# Reading a nanobody interface on a bacterial DNA alkylation repair enzyme

The surface covered here is mostly helical and strongly acidic: several glutamates and an aspartate, broken up by one arginine and a few greasy side chains. It belongs to a bacterial DNA alkylation repair enzyme, and the sequence shown may be one domain of it. The binder is a nanobody. Every structure and every binding outcome below was computed; none was measured in a laboratory.

Target sequence: MPTVNEVMHLLEEHQSPSTKKTLMVHGAREPFFGVKVGDMKAIMKTLKIKKDHQLALDLYATGNSDAMYFAGLIADEKKVTKAELKQWLKAAYWYMLYDFTVPWLAAESPFGEELGLEWIDSPEENIASAGWATLSNWMHLQSNDRLNLALYQSLLERVQKNIHQAQNRVRYTMNGFIIALGTQLPELTERCIEVSENLGKIEVNMGGTSCKVPDAGEYIFKIQEMGRIGKKKKMARC

Starting nanobody sequence: DVQLQASGGGSVQAGGSLRLSCVASQNIFSRHIAGWYRQVPGSQRERVALISRRYTSIAGSVEGRFTISRDNAKNSIYLQMNNLKPEDSAVYYCRAYKNGVYWGQGTQVTVSS

Predicted starting complex, target first:
Amino acid sequence: MPTVNEVMHLLEEHQSPSTKKTLMVHGAREPFFGVKVGDMKAIMKTLKIKKDHQLALDLYATGNSDAMYFAGLIADEKKVTKAELKQWLKAAYWYMLYDFTVPWLAAESPFGEELGLEWIDSPEENIASAGWATLSNWMHLQSNDRLNLALYQSLLERVQKNIHQAQNRVRYTMNGFIIALGTQLPELTERCIEVSENLGKIEVNMGGTSCKVPDAGEYIFKIQEMGRIGKKKKMARC
Amino acid sequence: DVQLQASGGGSVQAGGSLRLSCVASQNIFSRHIAGWYRQVPGSQRERVALISRRYTSIAGSVEGRFTISRDNAKNSIYLQMNNLKPEDSAVYYCRAYKNGVYWGQGTQVTVSS
């Protein structure tokens, strides 16, 4: 069984100064090494880790951003508890953790919709942002007959009403929710495009990065043109 | 509440062109999503083209041959169909979304080889 120290050692061996600089521009802070996701996946292969939930908990507890991301990749969605997900979210200090790592795991667990709905009501930016991301990932994973159409329609109207006054990262993940909904539930595709057009440009401060906020209506139109509306994913984690 | 009237269908030889028109009873196309669908007997209606306030989309099967456009003064959308093929033969329907879906009456397009 790999240990925390073995994983931390291998992560440190794969540190990249250029990767570290890029991650700091995106908001990562010490402690972390600056490890590429591809190298993390190579470490998983070298150590023969498929899922190891206790190791994931121990790595996340280090507070090292690379270890926390790696923990998300190896966590067992069948063993994770609601309490663990809430604790991981509270400790998620930058958007790779609270918009991606935690929402991916939450959405793959049985608790994704419940937690997403709870989290979107939070006044804290990281928690609310994670909530919208979690619901987006949930829709990509669940068959449409398990999704309450009226619920998601009401959430869409809430996004239209509130997105321009939401906190910065919440605006980003609310926009992602419009995209997920419009691409996953055909009954709401046209409404999502109308909402995007009514809202206009969604302003999000992306820092010094070259990342852009996608135009939700344009994205949904392109997916529809490709004939991919309703196409589900097998997993959220990448 | 909203009525849509499609017209412009007919018979044409392969390689020919037709222009379909859809007139709305209200000013709907300047703000709301609309489009053209087609159906052969025994099949579901398939999307051909969509138009929104800012965007258009054309199905891959007709890309480069069909164009959707709008004339807000006439409360109309159009489907320009060029280089028609026998597989384009179908009943064509216009459709609009305004707090729900509205369909026009179909117009038959028949392309002979």
């Amino acid at each position: 069984m790999p240990t925390v120290n073995e994983v931390m050692h291998l992560l440190e061996e794969h540190q990249s100064p250029s990767t570290k600089k890029t991650l700091m521009v995106h908001g990562a802070r010490e402690p972390f090494f600056g490890v590429k996701v591809g190298d993390m996946k190579a470490i998983m292969k070298t150590l023969k880790i498929k899922k190891d939930h206790q190791l994931a908990l121990d790595l996340y507890a280090t507070g090292n951003s690379d270890a926390m991301y790696f923990a998300g990749l190896i966590a067992d969605e069948k063993k994770v508890t609601k309490a663990e997900l809430k604790q991981w979210l509270k400790a998620a200090y930058w958007y790779m953790l609270y918009d991606f790592t935690v929402p991916w795991l939450a959405a793959e667990s049985p608790f994704g919709e419940e937690l997403g709905l709870e989290w979107i009501d939070s006044p804290e930016e990281n928690i609310a942002s994670a909530g919208w991301a979690t619901l987006s990932n949930w829709m990509h994973l669940q068959s449409n007959d398990r999704l309450n159409l009226a619920l998601y329609q009401s959430l869409l109207e809430r996004v239209q009403k509130n997105i321009h006054q939401a906190q910065n990262r919440v605006r980003y993940t609310m926009n992602g929710f419009i995209i997920a909904l419009g691409t996953q539930l055909p009954e709401l595709t046209e409404r999502c495009i109308e909402v995007s057009e009514n809202l206009g440009k969604i302003e999000v401060n992306m820092g010094g990065t070259s990342c852009k906020v996608p135009d939700a209506g344009e994205y949904i139109f392109k997916i529809q043109e490709m004939g991919r509306i309703g196409k589900k994913k097998k997993m959220a984690r990448c | 509440d909203v009525q849509l009237q499609a017209s412009g269908g007919g018979s044409v030889q392969a390689g020919g062109s037709l222009r379909l028109s859809c007139v709305a009873s209200q000013n709907i196309f300047s703000r709301h999503i609309a489009g053209w669908y087609r159906q052969v007997p025994g099949s579901q209606r398939e999307r051909v083209a969509l138009i929104s306030r800012r965007y258009t989309s054309i199905a891959g099967s007709v890309e480069g041959r069909f164009t959707i456009s709008r004339d807000n003064a006439k409360n109309s959308i159009y489907l320009q169909m060029n280089n028609l093929k026998p597989e384009d033969s179908a009943v064509y329907y216009c459709r609009a979304y305004k707090n729900g879906v509205y369909w026009g009456q179909g117009t038959q397009v028949t392309v002979s080889s």

Binder residues are numbered straight along the chain, not by an antibody scheme. In the starting model, the binder's Arg95 forms a salt bridge with the target's Glu190, and its Arg54 forms one with Asp215. Binder residues His32 and Ser52 hydrogen-bond to target Glu194 and Glu197. Binder Leu50 and Tyr55 rest against target Phe221, while binder Tyr97 lies against Glu190, Arg191 and Glu194. Each variant below is compared with the parent, meaning the best design so far.

1. How is binding affected by Tyr97→Glu? Very positively: the variant is predicted to bind far better, and it becomes the parent. The binder's Tyr97 lay across target Glu190, Arg191 and Glu194; Glu97 concentrates on Arg191, touching it and hydrogen-bonding to its backbone. Elsewhere, binder residues Ile33, Tyr37 and Arg47 gain hydrogen bonds, while Arg54 and Tyr55 each lose one. A likely reason is charge, since a negative side chain suits a neighboring arginine.

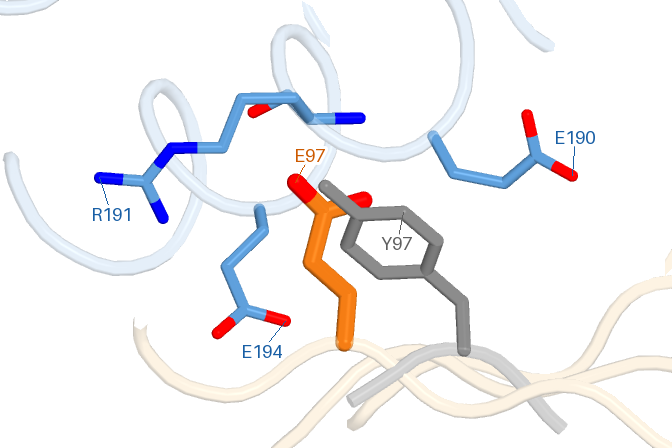
Close-up of Tyr97→Glu, with the old side chain in gray, the new one in orange and target residues Glu190, Arg191 and Glu194 in blue. Dashes in these pictures mark polar contacts in a single prediction; only those that persist from model to model count as bonds in the text.

2. Is the Arg31→Lys + His32→Lys + Leu50→Phe variant going to bind the target worse? Yes, far worse, by prediction, so the parent stands. In the parent, binder Arg31 only grazes target Glu194, His32 hydrogen-bonds to it, and Leu50 sits against Glu190 and Phe221. The model finds no reliable placement for the variant, so its new contacts are unknown. Two lysines should suit an acidic surface, so the bulkier Phe50 may be the problem, though the three substitutions were not separated.

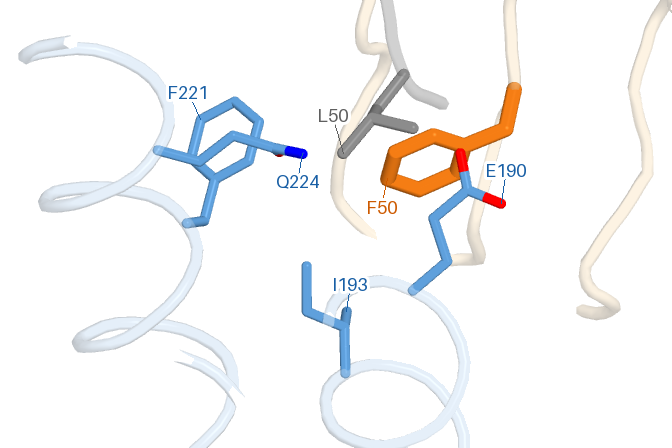
Close-up of Leu50→Phe with target residues Glu190, Ile193, Phe221 and Gln224.

3. Is His32→Ile + Leu50→Phe + Arg53→Ala an upgrade over the parent for binding? No, it's a large predicted downgrade, and it is dropped. Binder Arg53 holds target Glu197 through its backbone and Asn198 through its side chain, while His32 hydrogen-bonds to Glu194. The variant has no trustworthy pose. Isoleucine and alanine cannot make those side-chain hydrogen bonds, which may be part of the cost.

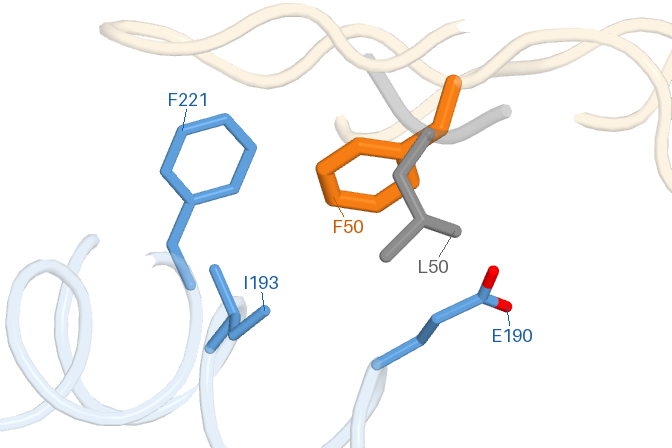
Close-up of Leu50→Phe with target residues Glu190, Ile193 and Phe221.

4. Does the Tyr55→Arg variant represent an improvement in binding to the target? No, a marked regression is predicted, and the parent keeps its tyrosine. Binder Tyr55 rests on target Glu218 and Phe221; where Arg55 would go is not confidently modelled. A positive side chain near Glu218 looks sensible on charge, so the contacts don't explain this result.

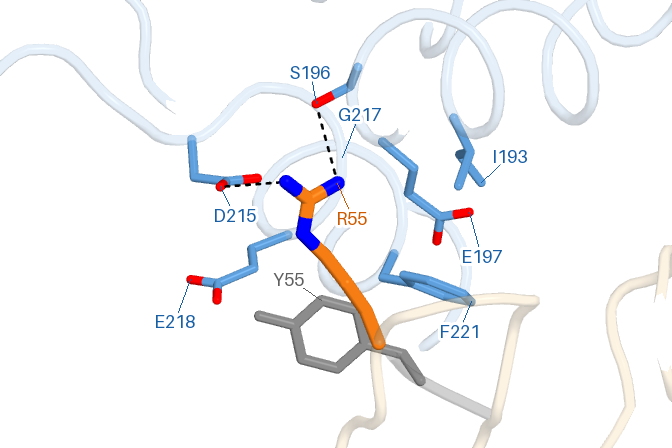
Close-up of Tyr55→Arg with target residues Ile193, Ser196, Glu197, Asp215, Gly217, Glu218 and Phe221.

5. Any binding benefit from Arg53→Leu? None; it's a serious liability in the prediction, and Arg53 stays. This substitution stands alone, so the loss belongs to it. The binder's arginine lies along target Glu197 and hydrogen-bonds to Asn198, whereas the leucine variant yields no dependable pose. Leucine has neither the charge to suit Glu197 nor the polarity to reach Asn198 with a hydrogen bond, which probably matters.

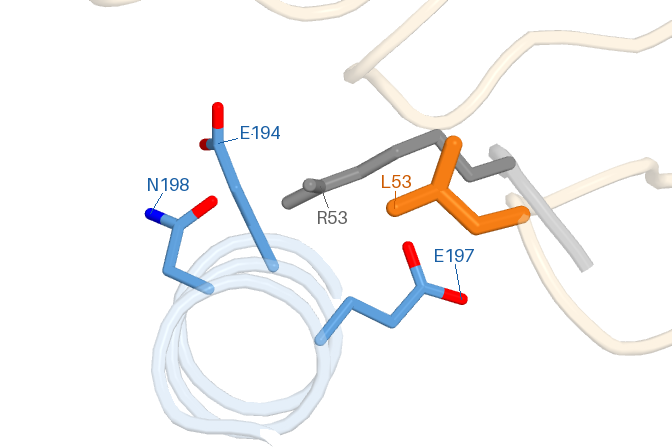
Close-up of Arg53→Leu with target residues Glu194, Glu197 and Asn198.

6. What happens to binding if we go with Ile33→Val + Tyr55→Arg + Ser57→Asn? It improves, by prediction, and all three substitutions are carried forward. Binder Val33 keeps every contact Ile33 had with target Glu190, Ile193 and Glu194. Arg55 now forms a salt bridge with Glu218 while still touching Phe221, and the Asn57 side chain adds a hydrogen bond to Phe221's backbone. The new polar contacts plausibly help, but Tyr55→Arg failed by itself in trial 4, so the gain belongs to the combination.

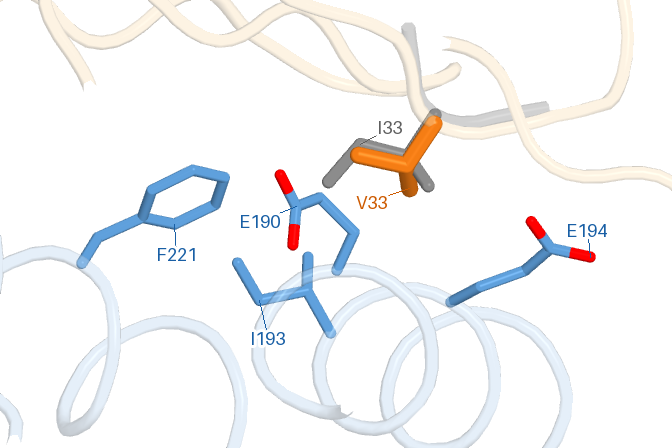
Close-up of Ile33→Val with target residues Glu190, Ile193, Glu194 and Phe221.

7. How is binding affected by Leu50→Ala + Ser52→Tyr + Arg55→Leu? Negatively, and by a wide predicted margin, so none of it is kept. In the parent, binder Leu50 covers target Glu190 and Phe221, Ser52 hydrogen-bonds to Glu197, and Arg55 pairs with Glu218. The variant's placement is too uncertain to read. Leu55 cannot offer Glu218 a positive charge, one probable cost among three entangled substitutions.

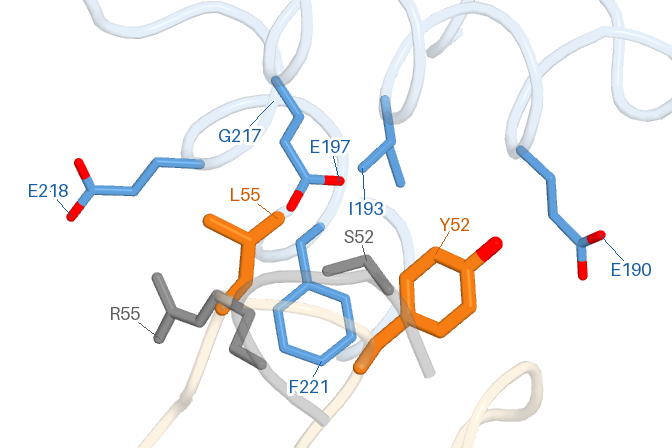
Close-up of Arg55→Leu and Ser52→Tyr with target residues Glu190, Ile193, Glu197, Gly217, Glu218 and Phe221.

8. Is the Arg53→Lys + Arg54→Lys + Glu97→Tyr variant going to bind the target worse? Yes, far worse, the prediction says, and the parent is unchanged. Here the pose is readable. Binder Lys53 and Lys54 both stay on target Glu197, and Arg55 even gains salt bridges with Glu197 and Asp215. But Val33 loses its backbone hydrogen bond to Glu194, and Arg95 its packing on Glu190. Tyr97 still touches Arg191 but brings no negative charge to it, a possible reason that agrees with trial 1.

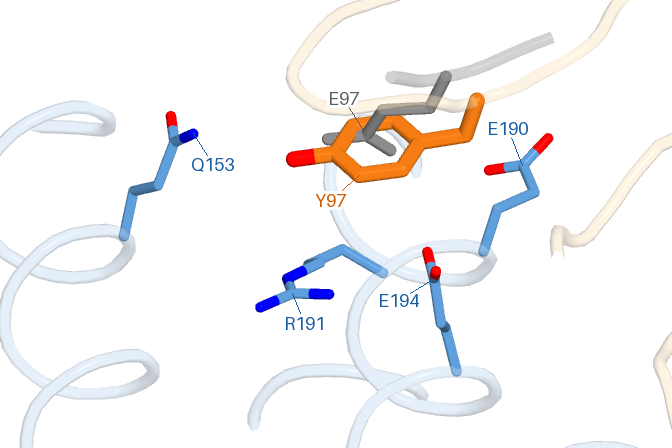
Close-up of Glu97→Tyr with target residues Gln153, Glu190, Arg191 and Glu194.

9. Is Arg54→Lys + Thr56→Ser + Ile58→Val an upgrade over the parent for binding? Yes, it's a predicted upgrade, and the trio joins the parent. Binder Lys54 lies on target Glu197 just as Arg54 did, while Ser56 and Val58 make only glancing contact with Phe221 and Glu225. The visible gains are elsewhere: Leu50 reaches Gln224, and Arg55 forms salt bridges with Glu197 and Asp215. Those extra charge pairs may account for the improvement, though not for which substitution brought it.

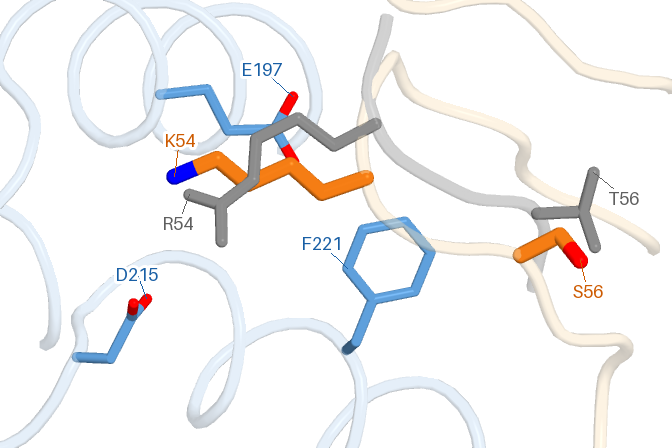
Close-up of Arg54→Lys and Thr56→Ser with target residues Glu197, Asp215 and Phe221.

10. Does the Ser52→Arg variant represent an improvement in binding to the target? No, a steep regression is predicted, and Ser52 remains. The binder's serine is small, hydrogen-bonding to target Glu197 and touching Phe221. The arginine version has no confident placement. Its charge should please Glu197, so its much greater size is the likelier trouble.

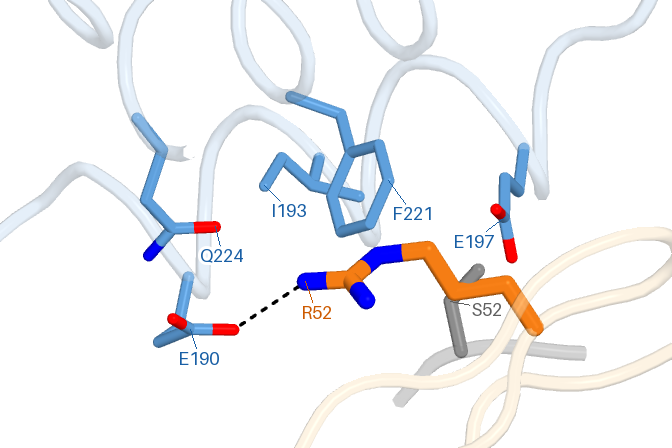
Close-up of Ser52→Arg with target residues Glu190, Ile193, Glu197, Phe221 and Gln224.

11. Any binding benefit from Arg31→Thr + Lys54→Asn + Asn57→Tyr? None; the prediction makes it a heavy liability, and the parent carries on. Binder Asn54 lets go of target Glu197, Thr31 finds no lasting contact, and Tyr57 touches Phe221 without the hydrogen bond to its backbone. Val33, Ser52 and Arg53 each lose a contact too. Removing two positive charges from an acidic neighborhood probably hurts, but the substitutions' shares can't be told apart.

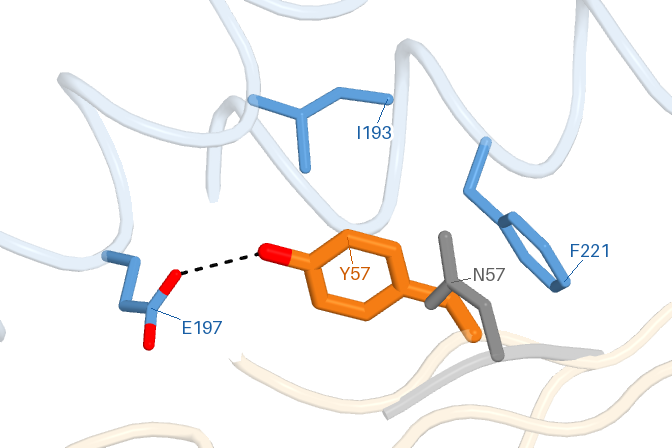
Close-up of Asn57→Tyr, the old binder laid onto the new pose, with target residues Ile193, Glu197 and Phe221.

12. What happens to binding if we go with Val33→Asn + Leu50→Met + Arg55→Trp? It gets much weaker, by prediction, and the parent holds. Binder Arg55 had been bridging target Glu197 and Asp215, with Val33 and Leu50 packed alongside on Glu190. No reliable pose replaces that arrangement. Tryptophan has no positive charge for the two acids, which may explain part of the loss.

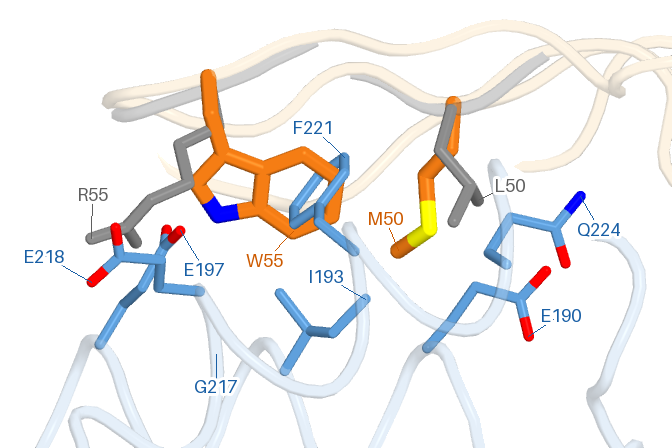
Close-up of Arg55→Trp and Leu50→Met, the variant laid onto the parent's pose, with target residues Glu190, Ile193, Glu197, Gly217, Glu218, Phe221 and Gln224.

13. How is binding affected by His32→Tyr + Val58→Asn + Glu97→His? Negatively: it is predicted to be worse, though not drastically, and it is set aside. Binder Tyr32 merely brushes target Glu194, where His32 had a hydrogen bond. Asn58 is as peripheral as Val58, and Arg95 loses its packing on Glu190. His97 still touches Arg191 but lacks glutamate's negative charge, a plausible contributor.

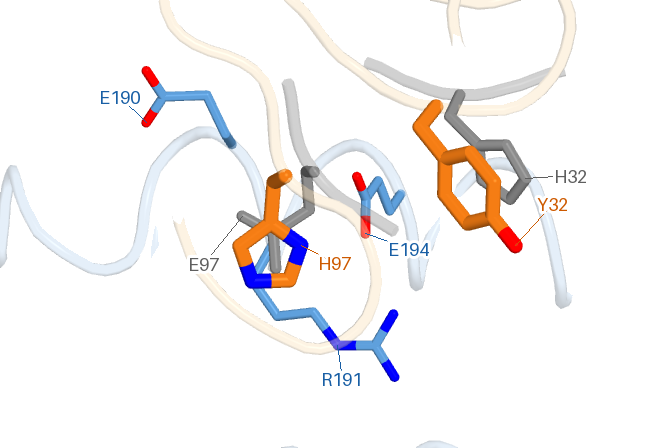
Close-up of Glu97→His and His32→Tyr with target residues Glu190, Arg191 and Glu194.

14. Is the Val33→Arg variant going to bind the target worse? Yes, far worse, as predicted, and Val33 stays. The binder's valine nestles against target Glu190, Ile193 and Glu194, and its backbone hydrogen-bonds to Glu194. With arginine the pose is no longer dependable. Two nearby glutamates should welcome the charge, so bulk seems the better explanation.

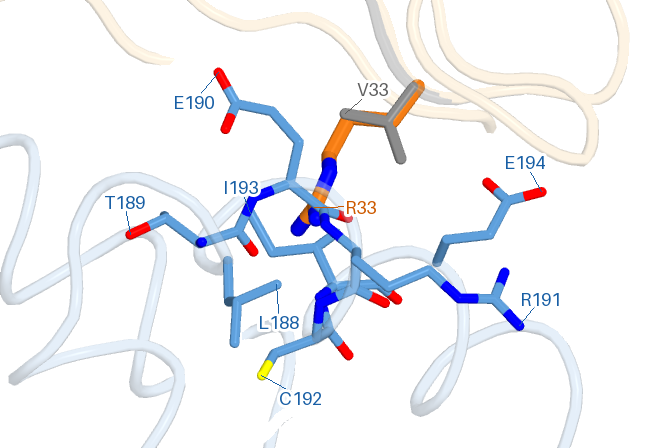
Close-up of Val33→Arg, the variant laid onto the parent's pose, with target residues Leu188, Thr189, Glu190, Arg191, Cys192, Ile193 and Glu194.

15. Is Val33→Leu + Leu50→Phe + Ser52→Ile an upgrade over the parent for binding? No, it's a severe downgrade in the prediction, and the parent survives intact. These three binder positions together cover target Glu190, Ile193 and Phe221, and the model cannot settle the variant there. Ile52 has no hydroxyl to hydrogen-bond with Glu197, one likely cost, but not one that can be isolated.

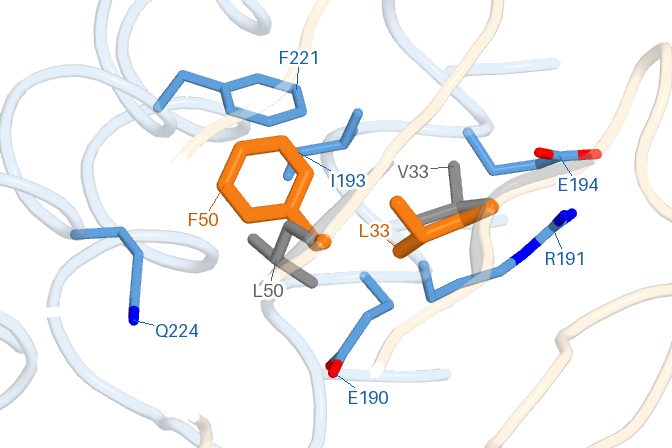
Close-up of Leu50→Phe and Val33→Leu, the variant laid onto the parent's pose, with target residues Glu190, Arg191, Ile193, Glu194, Phe221 and Gln224.

16. Does the Val33→Met + Ser52→Gly + Glu97→Arg variant represent an improvement in binding to the target? No, a large regression is predicted, and nothing is adopted. The parent's Glu97 lies on target Arg191, and Ser52 hydrogen-bonds to Glu197; the variant's own contacts can't be read with confidence. Arg97 would put like charge beside Arg191, a probable penalty, with the other two substitutions clouding the picture.

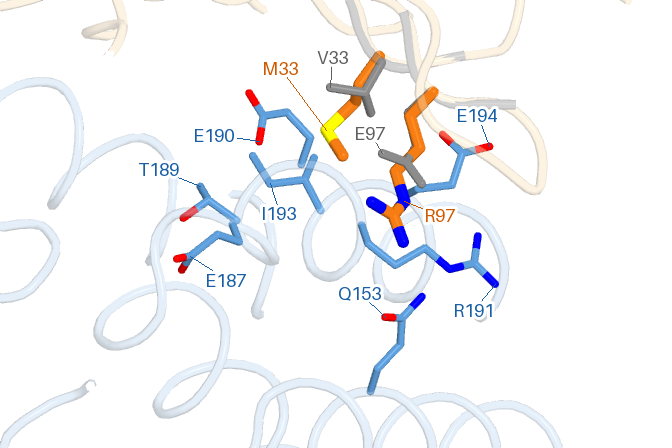
Close-up of Val33→Met and Glu97→Arg, the variant laid onto the parent's pose, with target residues Gln153, Glu187, Thr189, Glu190, Arg191, Ile193 and Glu194.

17. Any binding benefit from His32→Asn + Val33→Leu + Ser52→Thr? None; it's a major liability by prediction, and the parent stays as it was. All three look mild: asparagine is still polar, leucine still greasy, and threonine still has a hydroxyl. Yet the model no longer places the binder reliably against target Glu190, Glu194 and Glu197. The known contacts don't explain so large a drop.

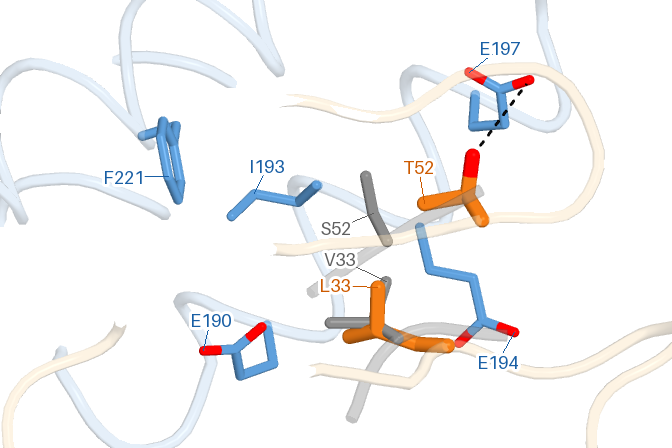
Close-up of Val33→Leu and Ser52→Thr with target residues Glu190, Ile193, Glu194, Glu197 and Phe221.

The best design overall is the variant from trial 9, predicted to bind far better than the starting nanobody. It combines Ile33→Val, Arg54→Lys, Tyr55→Arg, Thr56→Ser, Ser57→Asn, Ile58→Val and Tyr97→Glu.

Best nanobody sequence: DVQLQASGGGSVQAGGSLRLSCVASQNIFSRHVAGWYRQVPGSQRERVALISRKRSNVAGSVEGRFTISRDNAKNSIYLQMNNLKPEDSAVYYCRAEKNGVYWGQGTQVTVSS

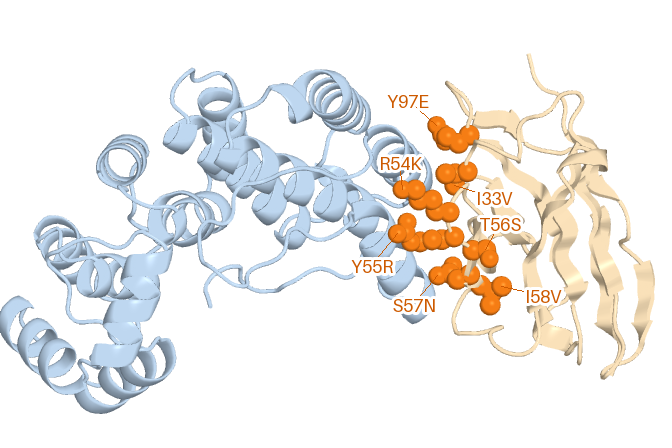
The whole final complex, with the target in pale blue, the binder in pale orange and the side chains that differ from the start as orange spheres.

What does this target want from a binder? The predictions favor positive charge toward its acids: Arg53 and Lys54 along Glu197, Arg55 toward Glu197 and Asp215, and Arg95 on Glu190. Arg53 has the clearest support, since leucine fails there alone. Arg55 depends on its surroundings, having failed alone and succeeded in company. The exception is position 97, beside the target's Arg191, where glutamate is favored and won on its own.

Between the charges, the predictions favor a compact fit. Position 33 accepts isoleucine or valine, and arginine alone fails there; leucine, methionine and asparagine appear only in losing combinations. Serine suits position 52, where arginine alone is too much. Leu50, His32 and Asn57 also look worth keeping, but their replacements were always tested in company, so that advice is tentative. Positions 56 and 58 sit at the edge and matter less visibly.

What should be avoided, then? Chiefly large side chains at 33 and 52, uncharged ones at 53, and positive charge at 97. Charge alone is not enough: an arginine facing a glutamate still has to fit.